The binder covered a mixed surface on an Ig-like C2-type domain of human immunoglobulin superfamily member 10: strands bearing hydrophobic and acidic side chains, and a basic stretch near the N-terminus. The binder was a 92-residue minibinder that met this surface with two helices and their connecting loop. All complexes were modeled, and the binding outcomes are predictions drawn from them, not measurements.

Target sequence: PRAEMRPVKHKWTMISRDNNTKLEHTVLVGGTVGLNCPGQGDPTPHVDWLLADGSKVRAPYVSEDGRILIDKSGKLELQMADSFDTGVYHCISSNYDDADILTYRIT

Starting binder, the first lead: HLEKLSAEERREIIRIMNEISSLINDGITRTRKRMVEGIIAEVERSGGDGDSPKKRRRVAAFLRFEEAGQKIMKAYDKLFDAVLEFLRAQEQ

In silico complex, binder last:
Amino acid sequence: PRAEMRPVKHKWTMISRDNNTKLEHTVLVGGTVGLNCPGQGDPTPHVDWLLADGSKVRAPYVSEDGRILIDKSGKLELQMADSFDTGVYHCISSNYDDADILTYRIT
Amino acid sequence: HLEKLSAEERREIIRIMNEISSLINDGITRTRKRMVEGIIAEVERSGGDGDSPKKRRRVAAFLRFEEAGQKIMKAYDKLFDAVLEFLRAQEQ
């Protein structure tokens, strides 16, 4: 009865996170850091990243130098970090009807 | 003395409450979509500055909108639950 009285039929997307999600990451030169972006929704969303250098890329993705890898789940892995990798990274989950954004900082 | 609502009247109230819920949800998702599109456009406009002040302001505005949207959805859910409780009490 309650489910029949309150149908949930709308289109949406959300990047899953909780109070334990780490948004600030410190990485040493040469180190590796991983940033999760589990986008969920109906319809199934695309995941895009706005990188610290201002570029926008869509999962899955591998940079030319192989240091940035984004898998089909949306997770970004930065390998062999250098000083130019510091900055703000945004993950965007989107479909036609909705979008969500999750912001990380690498220092 | 309070009159009992007919089955038809109860169904109409529920229909209206569901329509309002859908409109609130649609307003929220369309606005979220527009705000994220604005953030993307600002990053593209600013070129190599991936963290422009205008982009930071747009992200902050998105976060404030999210907080307000969560509050309105919670309040509406409480109202809807109260309506359902009232209707259930009339059925015995």

## Candidate 1: V36A

V36A shortened a helix 1 side chain that rested against target I92, A99 and I101. Incorporating it was predicted to reduce affinity sharply. Alanine only grazed A99 and I101, probably leaving this hydrophobic patch underfilled, and binder D51 lost its salt bridge to target R105.

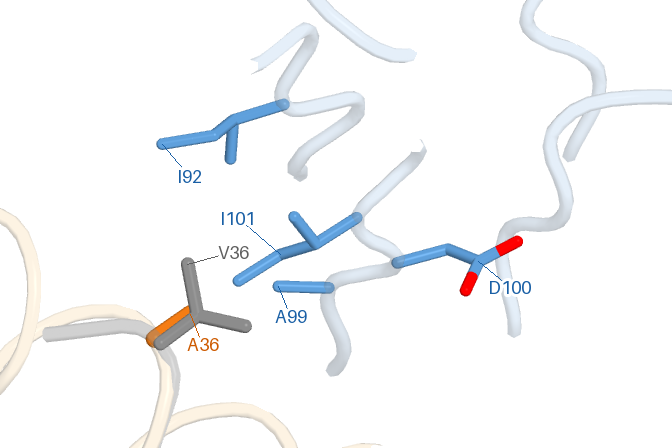
V36A near target I92, A99, D100 and I101, with the old side chain gray, the new one orange and target residues blue. The close-ups each come from a single predicted structure, whose polar contacts are dashed; the text goes by what most predictions agree on, which may be fewer bonds.

## Candidate 2: N18V

N18V replaced a helix 1 asparagine that brushed target M5, R6 and P7. Taken on its own, it appeared to disfavor modeled binding strongly. The binder could not be placed reliably; a hydrophobic, β-branched side chain may fit poorly here.

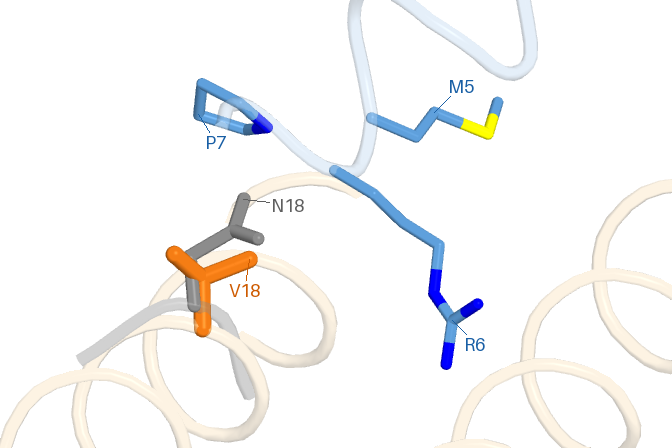
N18V, overlaid on the earlier pose, near target M5, R6 and P7.

## Candidate 3: T29N

T29N altered a helix 1 contact with target D98. With this replacement, binding was expected to be comparable to the current lead's. Asparagine kept the contact and hydrogen-bonded to the backbone of target K11, without evident benefit.

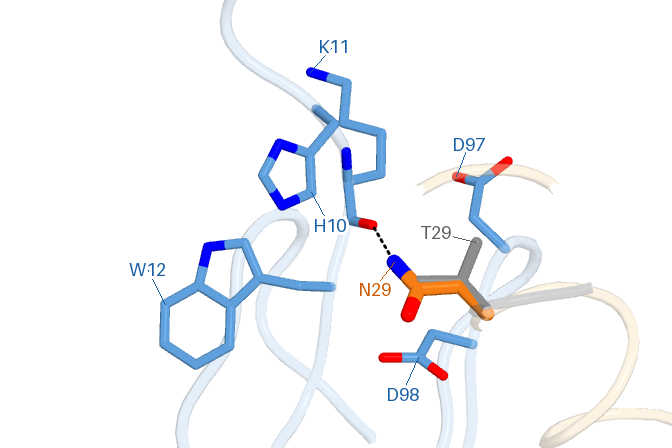
T29N beside target K11 and D98.

## Candidate 4: R88D

R88D reversed the charge of a helix 2 residue with no persistent target contact. The predicted binding verdict was favorable, and this candidate became the current lead. Aspartate formed a salt bridge with target R2, a plausible source of the gain in this background.

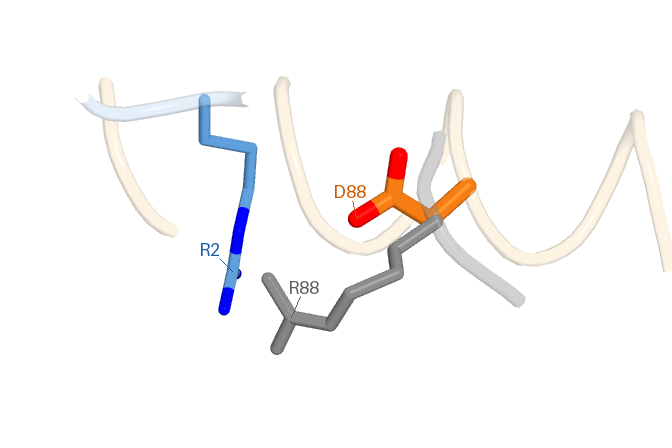
R88D beside target R2.

## Candidate 5: N18S and V59L

N18S removed an amide that, in the current lead, hydrogen-bonded to the target's M5 backbone and lay against R6; V59L enlarged a helix 2 residue skimming target H90 and T103. The pair left predicted affinity about as it was. Serine met target P7, while leucine reached H90 and I101. The replacements may have been individually neutral or offsetting.

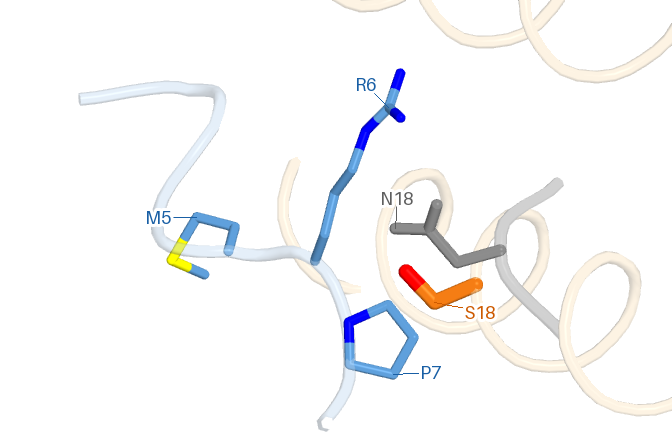
N18S near target M5, R6 and P7.

## Candidate 6: F62L

F62L removed a helix 2 aromatic ring seated on target I101. Incorporating it was predicted to cut affinity severely. No dependable bound arrangement emerged, suggesting that leucine could not supply the ring's broad packing surface.

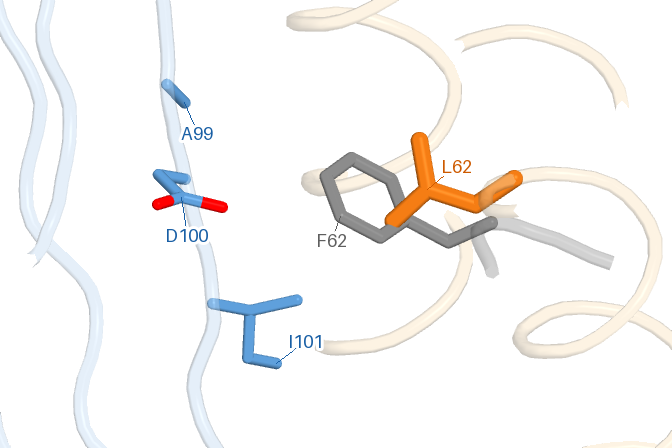
F62L near target A99, D100 and I101.

## Candidate 7: N18I

N18I replaced the asparagine contacting the target's R6 and M5 backbone. By itself, it appeared highly unfavorable to computed binding. The binder's placement was uncertain, as with valine. Since serine had been tolerated alongside V59L, hydrophobic β-branching seemed the likelier problem than loss of the amide.

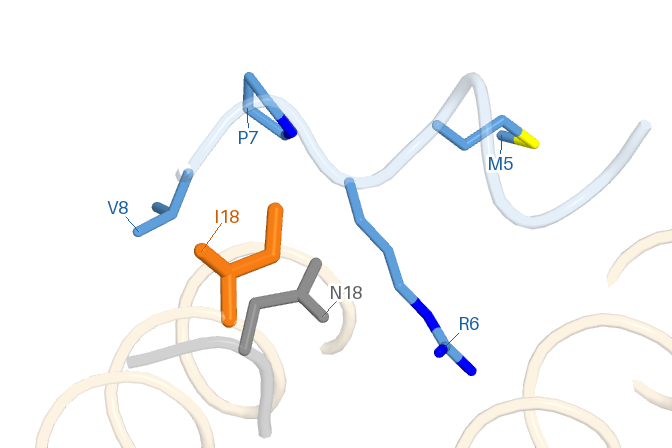
N18I near target M5, R6, P7 and V8.

## Candidate 8: E85W

E85W put a large ring on helix 2 where glutamate had lightly touched target R2. With it, predicted binding was comparable. Tryptophan found no lasting partner, and binder D88 lost its salt bridge to R2 at no apparent cost.

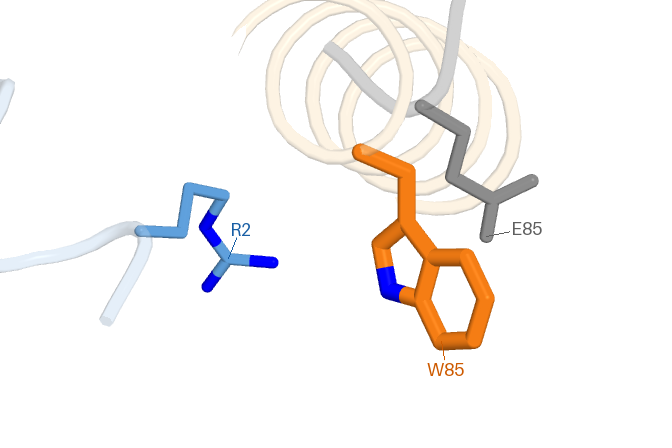
E85W near target R2.

## Candidate 9: N25S

N25S shortened a helix 1 residue lying against target H10. Here the computed binding verdict was unfavorable. Serine still touched H10, but contacts shifted elsewhere, with binder V36 leaving target I92 for D100. No single change clearly explained the decline.

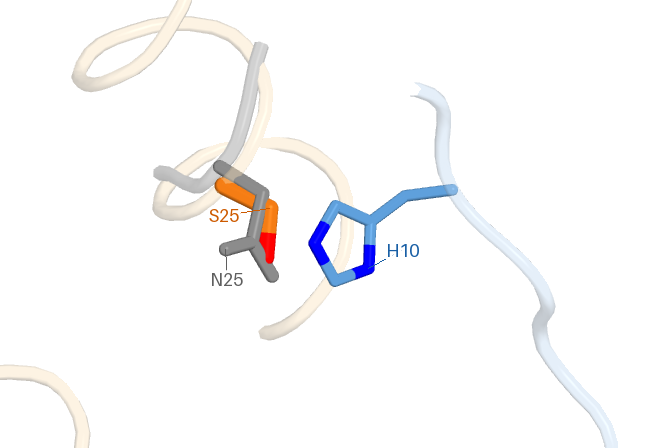
N25S beside target H10.

## Candidate 10: R32H

R32H replaced a helix 1 arginine that formed salt bridges with target D98 and D100 and hydrogen bonds to the T13 and A99 backbones. It greatly weakened predicted affinity. The complex had no convincing geometry; histidine, shorter and mostly uncharged, probably could not sustain this network.

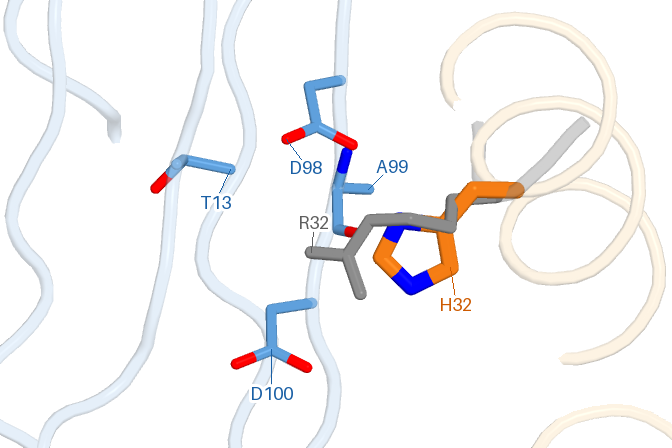
R32H, overlaid on the earlier pose, near target T13, D98, A99 and D100.

## Candidate 11: I14V and E66R

I14V trimmed a helix 1 contact with target M5, and E66R replaced a helix 2 acid close to the similarly charged target D100. Incorporating both was predicted to boost affinity, and they joined R88D in the current lead.

Valine retained the M5 contact. Arginine formed a salt bridge with target D100, hydrogen-bonded to the I15 backbone and lay against M14 and R17, despite the latter's positive charge. Binder R32 lost its own bridge to D100. Relief of acidic repulsion may have helped, although neither replacement was tested alone.

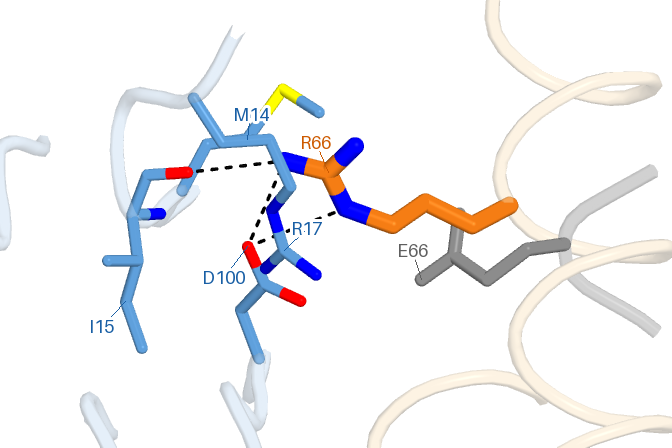
E66R among target M14, I15, R17 and D100.

## Candidate 12: D88R

D88R restored arginine in place of the aspartate paired with target R2. Taken on its own, it appeared binding-neutral in the model. Arginine scarcely reached R2, while binder V36 and I40 regained target I92 and K56, respectively. The salt bridge's value apparently depended on context. The current lead kept D88.

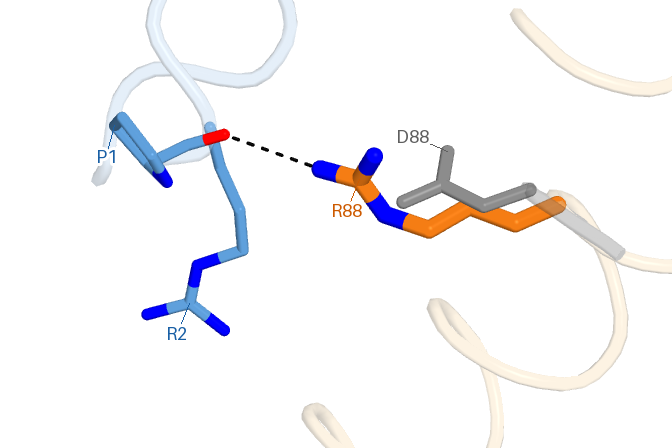
D88R near target P1 and R2, with the old binder overlaid on the new pose.

## Candidate 13: Y76F and F80Q

Y76F changed a helix 2 residue without a stable target partner, and F80Q removed a ring resting on target R6. With both made, binding was expected to be similar. F76 stayed disengaged, while Q80 settled against target M5, perhaps exchanging one modest contact for another.

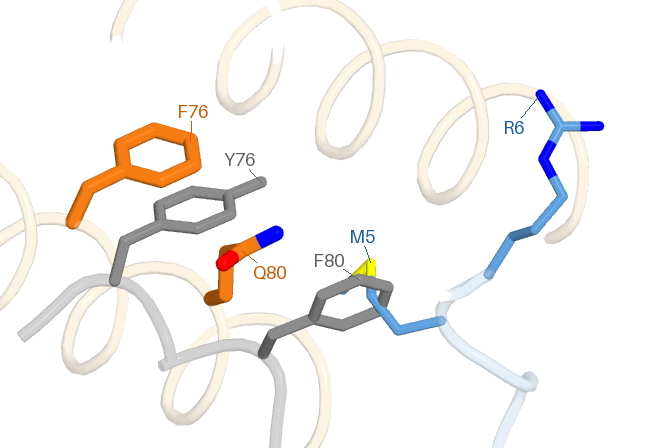
F80Q and Y76F with target M5 and R6.

## Candidate 14: N25E and R66N

N25E altered the contact with target H10, and R66N removed the arginine engaging target M14, I15, R17 and D100. For this pair, the predicted verdict was neutral. Glutamate kept H10 and added a salt bridge to target R6. Asparagine only grazed D100, which paired again with binder R32. These bridges may have compensated, or position 66 may mainly need to be nonacidic.

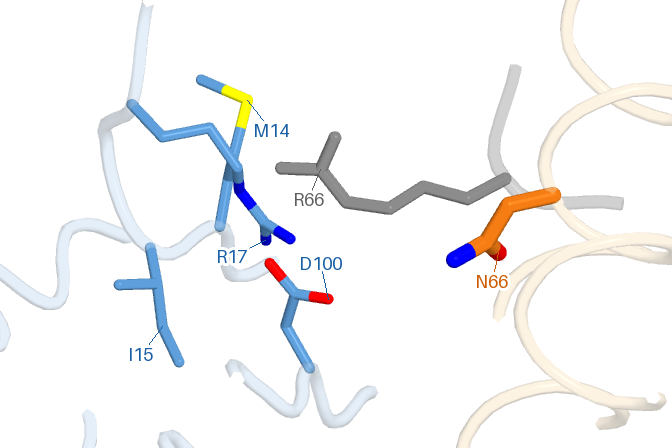
R66N near target M14, I15, R17 and D100.

## Candidate 15: K55V

K55V replaced a helix 2 lysine that leaned on target H90. It improved predicted affinity and was carried into the current lead. Valine hardly touched H90, but binder R32, V36 and I40 gained packing against target D98, I92 and K56, respectively, while V36 lost I101. The benefit may therefore have come indirectly, through the seating of helix 1.

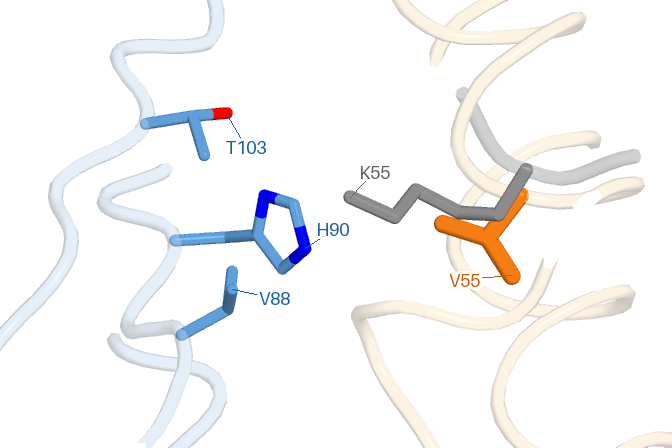
K55V near target V88, H90 and T103.

## Candidate 16: V14I and S22N

V14I and S22N enlarged helix 1 residues in marginal contact with the target, the former at M5 and the latter at V8 and H10. Incorporating them was not predicted to alter affinity appreciably. N22 hydrogen-bonded to H10 as binder S21 lost its bond there, possibly an even trade. I14 still only skimmed M5.

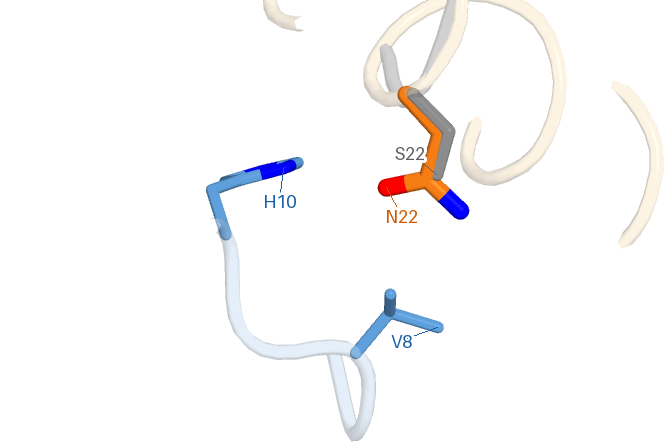
S22N near target V8 and H10.

## Candidate 17: R32M and F80E

R32M removed the arginine holding target D98 and the T13 and A99 backbones, while F80E replaced the ring on target R6. Together, they appeared to disfavor modeled binding heavily. Methionine touched D98 without those polar bonds, and glutamate merely brushed target M5. Losing the arginine network was a likely cause, given R32H, but F80E may have contributed.

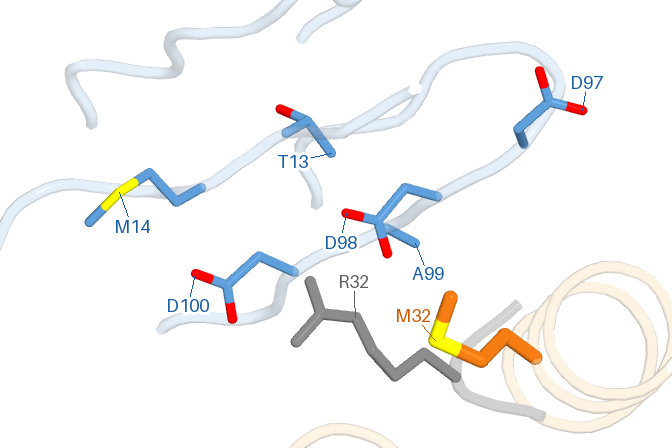
R32M near target T13, D98, A99 and D100.

## Candidate 18: V14S

V14S introduced a hydroxyl where valine had grazed target M5. With this replacement, binding was expected to remain comparable. Serine nestled against M5 and hydrogen-bonded to its backbone, perhaps only replacing bonds to water. The current lead kept valine.

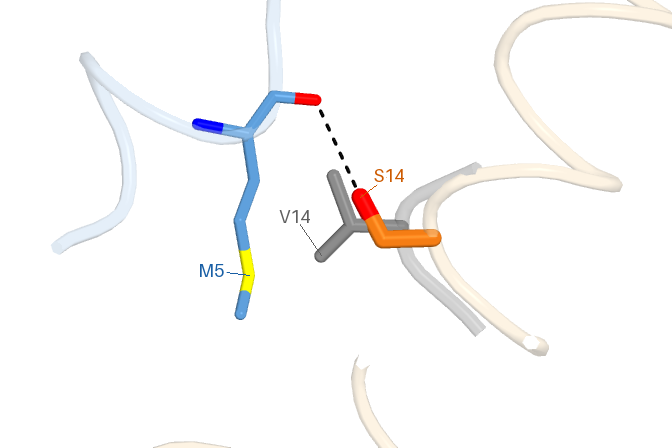
V14S beside target M5.

## The final lead and the target's preferences

Candidate 15 was the best design overall. It carried I14V, K55V, E66R and R88D, and its predicted binding was far better than the starting binder's.

Final sequence: HLEKLSAEERREIVRIMNEISSLINDGITRTRKRMVEGIIAEVERSGGDGDSPKVRRRVAAFLRFREAGQKIMKAYDKLFDAVLEFLDAQEQ

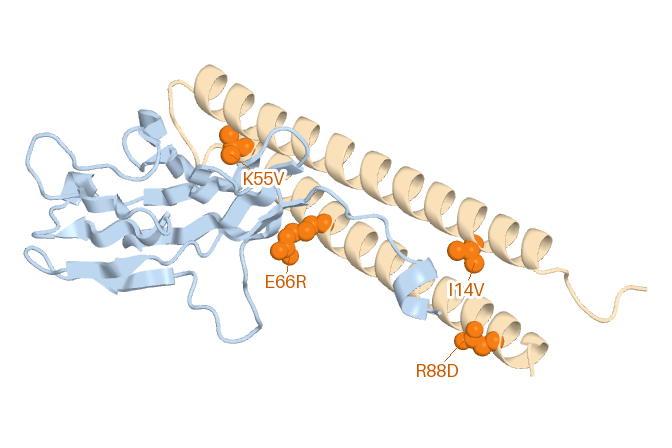
The final complex, with the target pale blue, the binder pale orange and side chains differing from the start as orange spheres.

The predictions favored a binder anchored on the target strand from D98 to I101. Binder position 32 called for arginine to engage D98 and nearby backbone, position 36 for valine's hydrophobic bulk, and position 62 for an aromatic ring against I101. Along the target's N-terminal stretch, they favored a small polar residue at binder position 18 and asparagine over serine at 25.

Valine was preferred to lysine at binder position 55. Arginine at 66 suited target D100, although its contribution was never isolated, and aspartate at 88 helped in only one of two backgrounds. Extra hydrogen bonds from binder positions 14 and 29 brought no clear gain. The predictions argued most strongly against shrinking V36 or F62, giving up R32, and placing β-branched hydrophobic residues at position 18.